The target was a PCRF domain-containing protein, with the sequence: MVVTVDDIKAFEKLKLISQIAPVKERISSFERKHGCRLKAFEERLKQLPEDFERWDDFIEWKAYADSLKDLESRLKKIEDATDFRIAPG

The starting nanobody, numbered sequentially along its chain, was: EVQLVESGGGLVQPGGSLRLSCAASGVTGKFLASGWFRQAPGKGREFVATHRILGGKGRTNYADSVKGRFTISRDNAGNSVYLQMNSLRAEDTAVYYCLFLPYDDDDPDTLVLYWGQGTQVTVSS

Here is the predicted structure of the unmutated complex.
Amino acid sequence: MVVTVDDIKAFEKLKLISQIAPVKERISSFERKHGCRLKAFEERLKQLPEDFERWDDFIEWKAYADSLKDLESRLKKIEDATDFRIAPG
Amino acid sequence: EVQLVESGGGLVQPGGSLRLSCAASGVTGKFLASGWFRQAPGKGREFVATHRILGGKGRTNYADSVKGRFTISRDNAGNSVYLQMNSLRAEDTAVYYCLFLPYDDDDPDTLVLYWGQGTQVTVSS
Repeated sequence: MVVTVDDIKAFEKLKLISQIAPVKERISSFERKHGCRLKAFEERLKQLPEDFERWDDFIEWKAYADSLKDLESRLKKIEDATDFRIAPG
Repeated sequence: EVQLVESGGGLVQPGGSLRLSCAASGVTGKFLASGWFRQAPGKGREFVATHRILGGKGRTNYADSVKGRFTISRDNAGNSVYLQMNSLRAEDTAVYYCLFLPYDDDDPDTLVLYWGQGTQVTVSS
């Protein structure tokens, strides 16, 4: 059985896409709840008195945002790859 | 320079228990939060639990799917976080990642999360 570069590429893209969708949904739910993007929420958070719910939401939202940034970067690298080789082993 | 090391993962039967540990090193300031996310095969990372100690008060937050079964805790020194997992189910099978959000009094405008490498938990009969 021969595994081609295109086969590996397609499999990796599908894997990343399936990982991205639920992360995007969680981020969108925070955006709807707070009416802003993460950066604006972070600035608001720094200026307001301590609030347990705002900090709980910020931590979770930031974690999902970090994950999405990593996943999208990995997807872009796969989409841009034209010359990678299958390593032995 | 902050390094996070997870341990305690493994293979366990349904209904069993595991205790995950995460040790932080290279920390020079307070921690605002620590927590756990997990990634099941073929899925995105999802929230499990957080512990926050801002203002000297502790607060935990759990995903609905783990409430009553999982407990997050920290040691008194604040350099380790734990996840006690009881009544484990097949759907808990995932790589578990710890995370830390430090607070730096000298640079409070920079909020950077640090992630561990992950530890595998497999729940299988």

Nothing was tested at the bench, so all structures and changes in binding described here are computed predictions.

The first variant combined R59H in the binder's CDR2 with L113P in CDR3, and was predicted to stabilize the complex. Arg59 had rested against the target's Phe52 and formed a salt bridge with its Asp56; histidine kept both partners, with a hydrogen bond replacing the salt bridge. Leu113 had lain against target Lys62 and Ala63, whereas proline met Lys62 and Asp66. Binder Leu99 and Leu101 gained contact with target Ala63 and Ile59, respectively, while binder Asp109 and Leu111 let go of target Lys46, and Leu111 also left Glu42. Proline may have reshaped CDR3, but neither mutation could be credited alone. Both were carried forward in the incumbent, the best design so far.

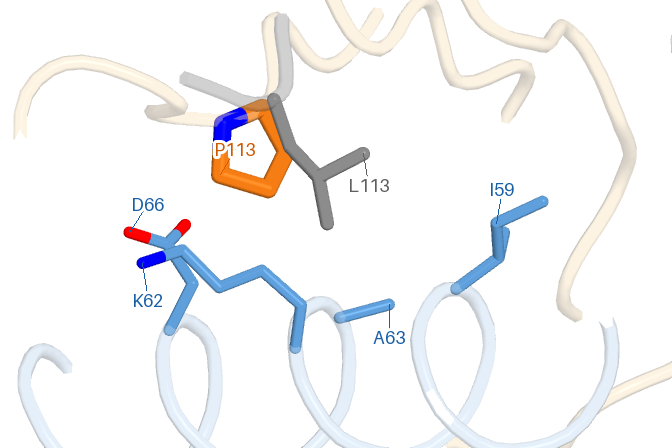
L113P is shown with target Ile59, Lys62, Ala63 and Asp66, with the old side chain in gray, the new one in orange and the target's residues in blue. The close-ups each come from a single predicted structure, whose polar contacts are dashed; the description keeps to bonds found in a majority of the models.

K57R, in CDR2, left the expected affinity about where it was. Neither lysine nor arginine held a lasting contact with the target, so exchanging one positive side chain for another apparently had little to act on. The incumbent kept Lys57.

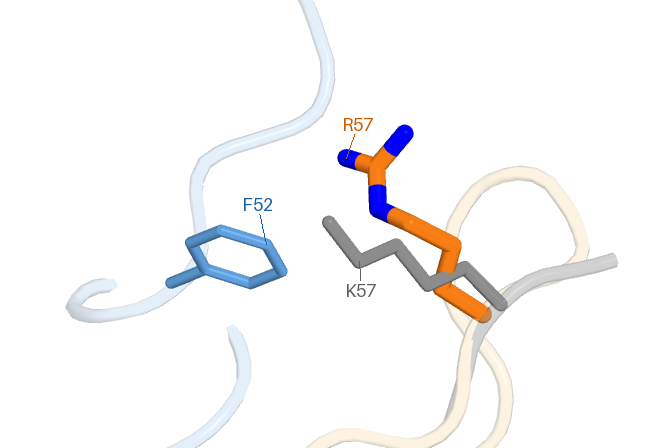
The binder's K57R mutation is shown with target Phe52.

With H59Y, also in CDR2, the modelled interface deteriorated sharply. Histidine had sat against target Phe52 while hydrogen bonding to Asp56, but the tyrosine variant could not be placed reliably on the target, leaving no new contacts to interpret. A site that accommodated flexible arginine and compact histidine may have had no room for a longer rigid ring. His59 stayed.

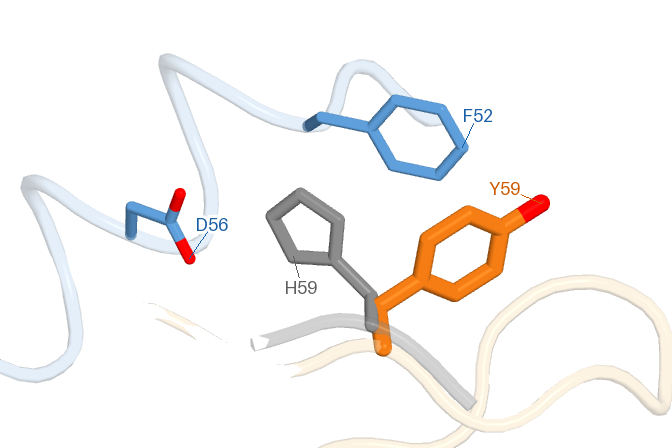
H59Y is shown alongside target Phe52 and Asp56.

The CDR1 mutation L32Q made no appreciable difference to predicted binding. Glutamine leaned on the target's Trp55 as leucine had, suggesting that this contact did not require a strictly hydrophobic partner. Target Ile59 gained a contact with binder Thr50 and lost one with binder Leu101. The mutation was not adopted.

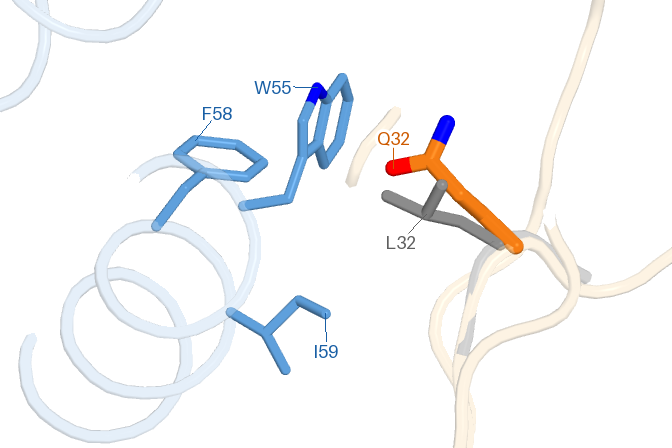
L32Q is shown with target Trp55, Phe58 and Ile59.

V112D, in CDR3, was expected to enhance affinity. Valine had only grazed the target's Asp66, whereas aspartate formed a salt bridge with target Lys69, about a helical turn further on. This also put a negative charge near Asp66, a cost that the gains appeared to outweigh. Elsewhere, binder Leu32 picked up target Phe58 and binder Thr50 picked up Ile59, while binder Leu54 and Leu111 lost target Phe52 and Phe58, respectively. The likeliest benefit was that a nearly idle position now engaged the helix. This variant became the incumbent.

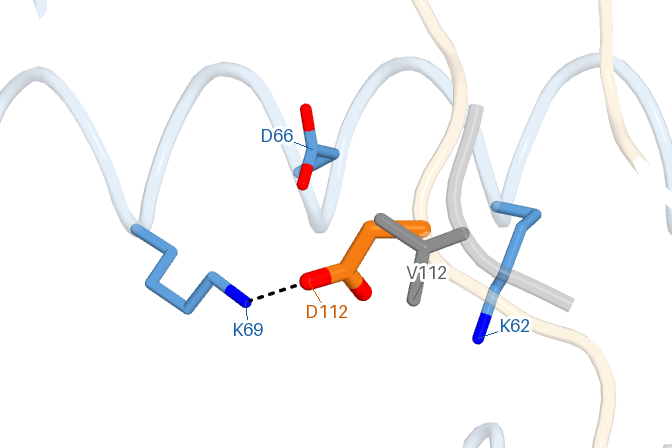
V112D is shown with target Lys62, Asp66 and Lys69.

A variant carrying G55Y in CDR2 was predicted to bind about as well as the incumbent. Glycine had made only glancing contact with target Glu50, and tyrosine settled against target Trp55. The contacts did not explain why this added aromatic pairing brought no benefit, and Gly55 was retained.

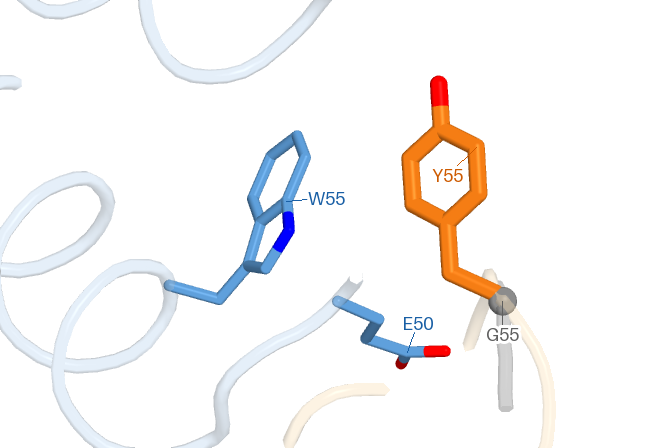
The binder's G55Y mutation is shown with target Glu50 and Trp55.

P113N, in CDR3, was predicted to diminish binding greatly. Asparagine preserved proline's contact with target Asp66 and even added a hydrogen bond to it, but the surrounding interface rearranged. Binder Leu32 lost target Phe58, binder Leu101 lost Ile59, and binder Asp112 moved away from Asp66. New contacts from binder Leu54 to target Glu50 and Phe52, and from binder Leu111 to target Glu42, did not compensate. Proline restricts the backbone, and its hold on the shape of CDR3 was plausibly worth more than a hydrogen bond. The incumbent was unchanged.

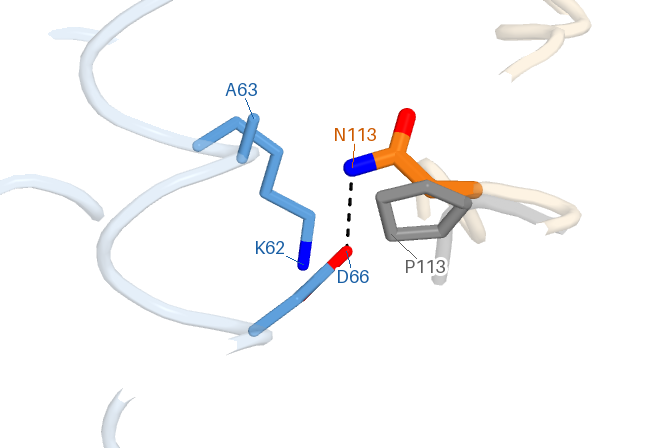
P113N is shown beside target Lys62, Ala63 and Asp66.

L101W, also in CDR3, gave what was expected to be a stronger binder. Leucine had touched target Ile59 and Lys62. Tryptophan lay across Ile59 and Ala63 and hydrogen bonded to the backbone of Ile59. An indole offers both a broad nonpolar face and an NH donor, which probably suited a stretch of helix where the small Ala63 left the backbone accessible. Binder Leu32 also switched from target Phe58 to Ile59, binder Pro113 reached Ala63, and the backbone of framework Gly42 gained a hydrogen bond to target Ser18. Trp101 joined the incumbent.

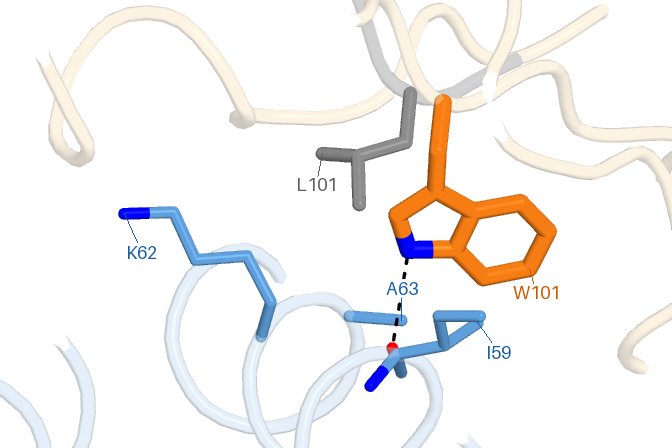
L101W is shown with target Ile59, Lys62 and Ala63.

At the same position, W101A was predicted to destabilize the complex severely. No trustworthy binding arrangement emerged for this variant. A methyl group could neither span target Ile59 and Ala63 nor supply the indole's hydrogen bond. The order of tryptophan over leucine over alanine suggested that this site rewarded a large side chain, and Trp101 was kept.

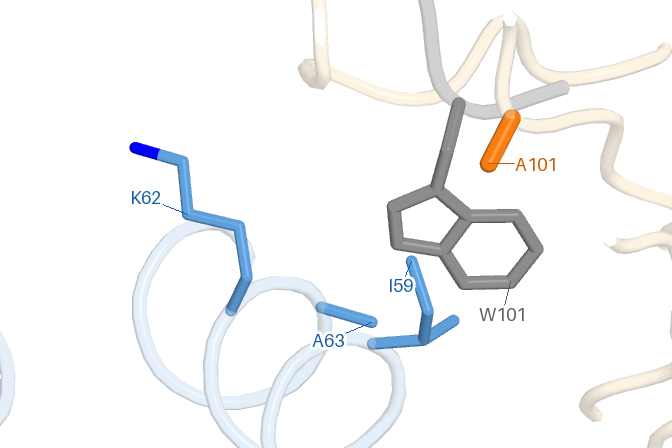
W101A is shown with target Ile59, Lys62 and Ala63.

The modelled interface neither improved nor deteriorated appreciably with D105P in CDR3. The position had no persistent partner on the target as either aspartate or proline, so this part of the loop seemed to tolerate both the lost charge and the stiffer backbone. Asp105 remained.

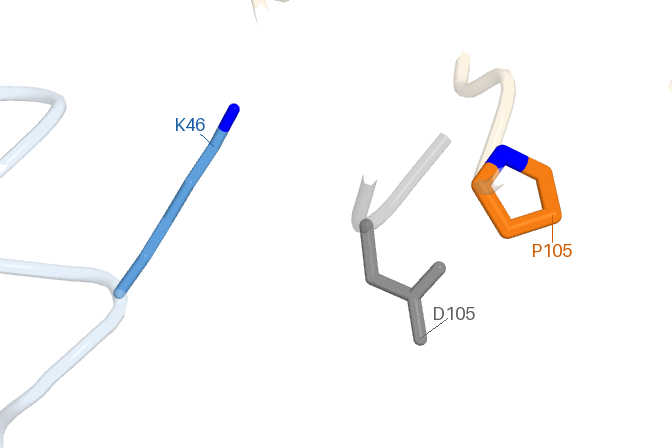
D105P is shown with target Lys46.

D112Y, in CDR3, was expected to leave affinity essentially unchanged. In the incumbent, Asp112 by now formed salt bridges with target Lys62 and Lys69, while still lying near the like-charged Asp66. Tyrosine gave up both the attraction and the repulsion and instead lay along target Lys62, Ala65 and Asp66. Binder Pro113 lost its contact with Asp66, and binder Leu54 gained one with target Glu50. Charge pairing and surface coverage thus appeared to be comparable ways of engaging a patch that valine had hardly reached. The incumbent retained Asp112.

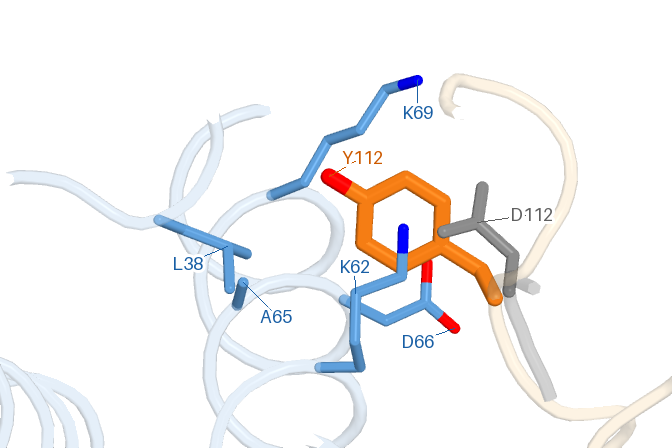
D112Y is shown with target Leu38, Lys62, Ala65, Asp66 and Lys69.

The variant with L99F, at the base of CDR3, was expected to be a much weaker binder. Leucine had only brushed target Ala63, and phenylalanine found no stable contact at all. Binder Trp101 lost its hydrogen bond to the backbone of target Ile59, binder Leu32 lost Ile59, and binder Gly42 lost its bond to target Ser18. Trp101 now touched target Lys62, and binder Leu54 touched Glu50 and Phe52. The bulkier ring may have disturbed the seating of Trp101, which would make Leu99 important as a support despite its slight direct contact. The mutation was dropped.

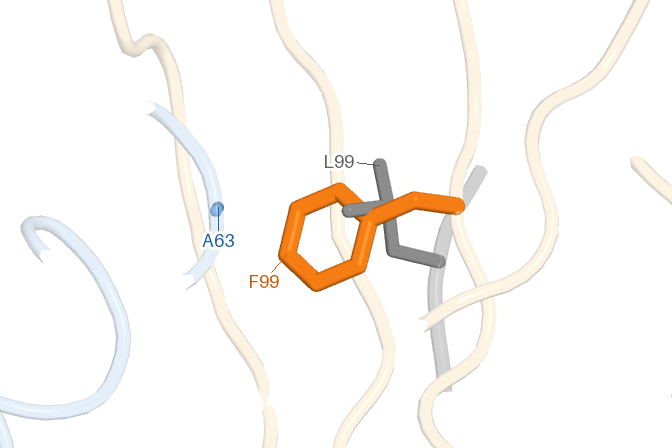
L99F is shown with target Ala63.

P113W, in CDR3, was expected to reduce affinity substantially. Proline had fitted against target Ala63 and Asp66, whereas tryptophan reached to Ile59 and Lys62, and the nanobody shifted on the target. Binder Trp101 picked up target Trp55 and Phe58, while binder Leu32 lost Trp55 and Ile59. Target Glu50 lost its salt bridge with binder Arg52, although it gained contact with Leu54. The new indole may have competed with Trp101 for the surface around Ile59, besides removing proline's restraint on the loop. Pro113 stayed in place.

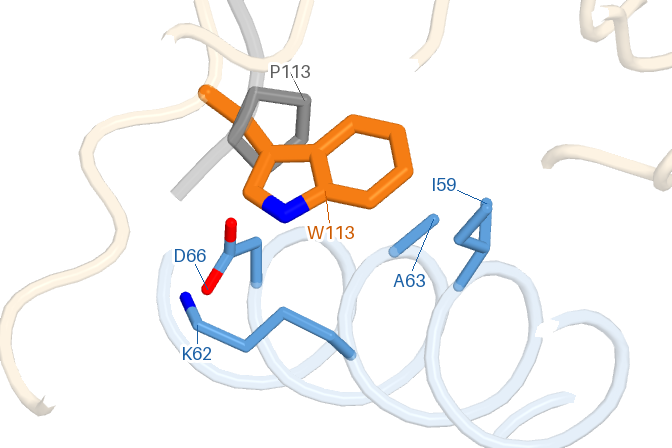
P113W is shown with target Ile59, Lys62, Ala63 and Asp66.

Predicted binding held steady with L32V in CDR1. Leucine had contacted both Trp55 and Ile59 of the target, and the shorter valine kept only Trp55. Reaching Ile59 from this position therefore seemed dispensable, perhaps because other binder residues already covered it. Leu32 was retained.

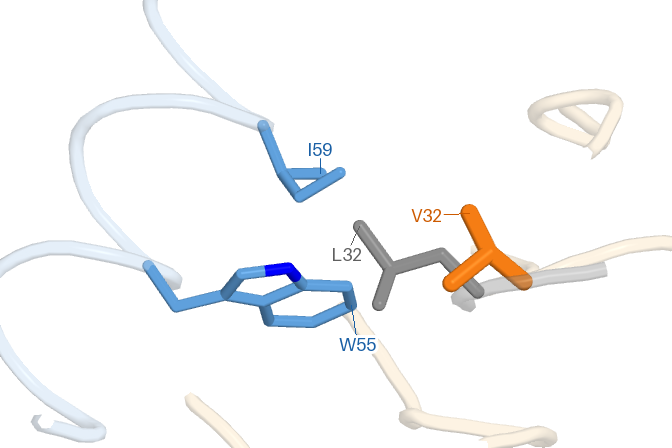
L32V is shown with target Trp55 and Ile59.

L32K, at the same site, was predicted to destabilize the complex markedly. Lysine kept neither of leucine's contacts, with target Trp55 and Ile59, and the binder moved to a different orientation. Its Trp101 lost both the hydrogen bond to target Ile59 and the contact with Ala63, and its Gly42 parted from target Ser18, while its Leu54 gained Phe52. Since glutamine and valine had been tolerated, the likely problem was placing a full positive charge against this nonpolar patch. The incumbent stood.

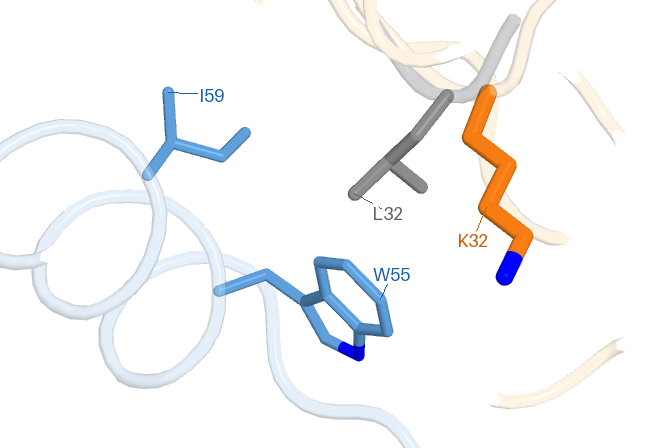
L32K is shown with target Trp55 and Ile59.

When R52K in CDR2 was paired with P113E in CDR3, the modelled interface deteriorated badly. Binder Arg52 had formed a salt bridge with target Glu50 and rested against Trp55; lysine kept Trp55, touched Ile59 and paired with Asp56 instead. Glu113 gave up proline's contact with target Ala63 and gained a salt bridge to Lys62, but sat against the like-charged Asp66. Binder Trp101 lost its hydrogen bond to Ile59 and its contact with Ala63, and binder Leu32 lost Ile59. Binder Leu54 and Leu111 gained target Trp55, with Leu54 also reaching Phe52. The outcome resembled the other replacements of Pro113, but the two mutations could not be separated, and neither was kept.

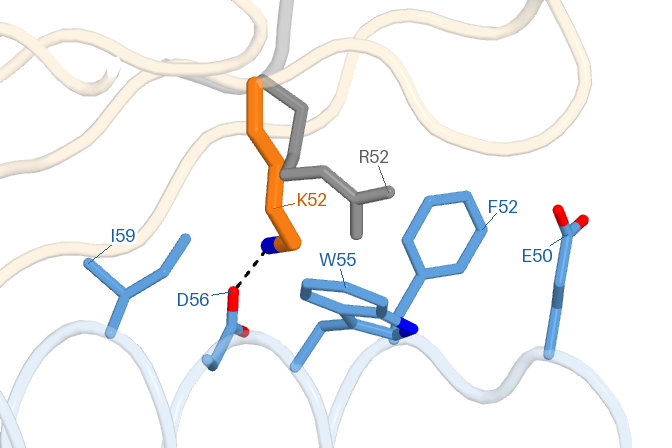
The binder's R52K mutation is shown with target Glu50, Phe52, Trp55, Asp56 and Ile59.

The best design overall carried R59H, L101W, V112D and L113P. Its interface was modelled with confidence, and it was expected to be a far stronger binder than the starting nanobody. Its sequence was: EVQLVESGGGLVQPGGSLRLSCAASGVTGKFLASGWFRQAPGKGREFVATHRILGGKGHTNYADSVKGRFTISRDNAGNSVYLQMNSLRAEDTAVYYCLFWPYDDDDPDTLDPYWGQGTQVTVSS

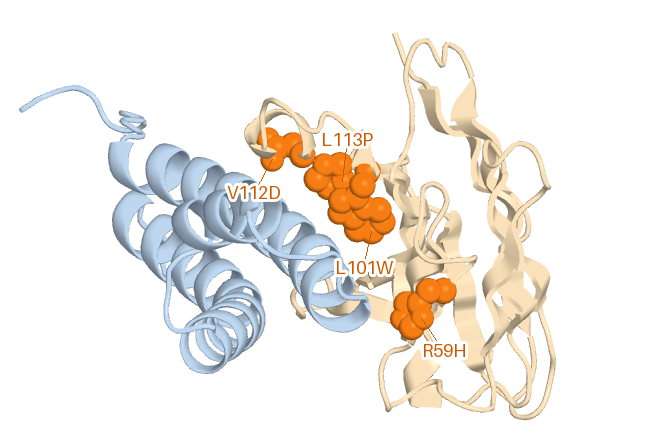
The whole final complex is shown with the target in pale blue, the binder in pale orange and the side chains that differ from the start as orange spheres.

Taken together, the predictions favored a binder that covered the target's helical surface at Trp55, Ile59, Ala63 and Tyr64 with largely nonpolar side chains and met the surrounding charges with polar ones. At the center, binder position 101 did best as tryptophan, covering Ile59 and Ala63 and bonding to the target backbone, with Leu99 and Pro113 apparently holding CDR3 in shape. Position 32 accepted uncharged leucine, valine or glutamine against target Trp55. Position 112 could use either aspartate, paired with target Lys62 and Lys69, or tyrosine lying along the helix. In CDR2, Arg52 engaged target Glu50 and Trp55, and His59 engaged target Phe52 and Asp56. Binder Ala33, Phe37, Gly42, Phe47, Thr50, Asn61 and Trp115 also lined the interface, but their preferences were not tested.

The mutations tried at binder positions 55, 57 and 105 offered no predicted gain. The predictions argued against lysine at 32, tyrosine at 59, phenylalanine at 99, alanine at 101 and every tested replacement of Pro113, and they consistently favored preserving the fit around target Ile59 and Ala63 over adding contacts at its expense.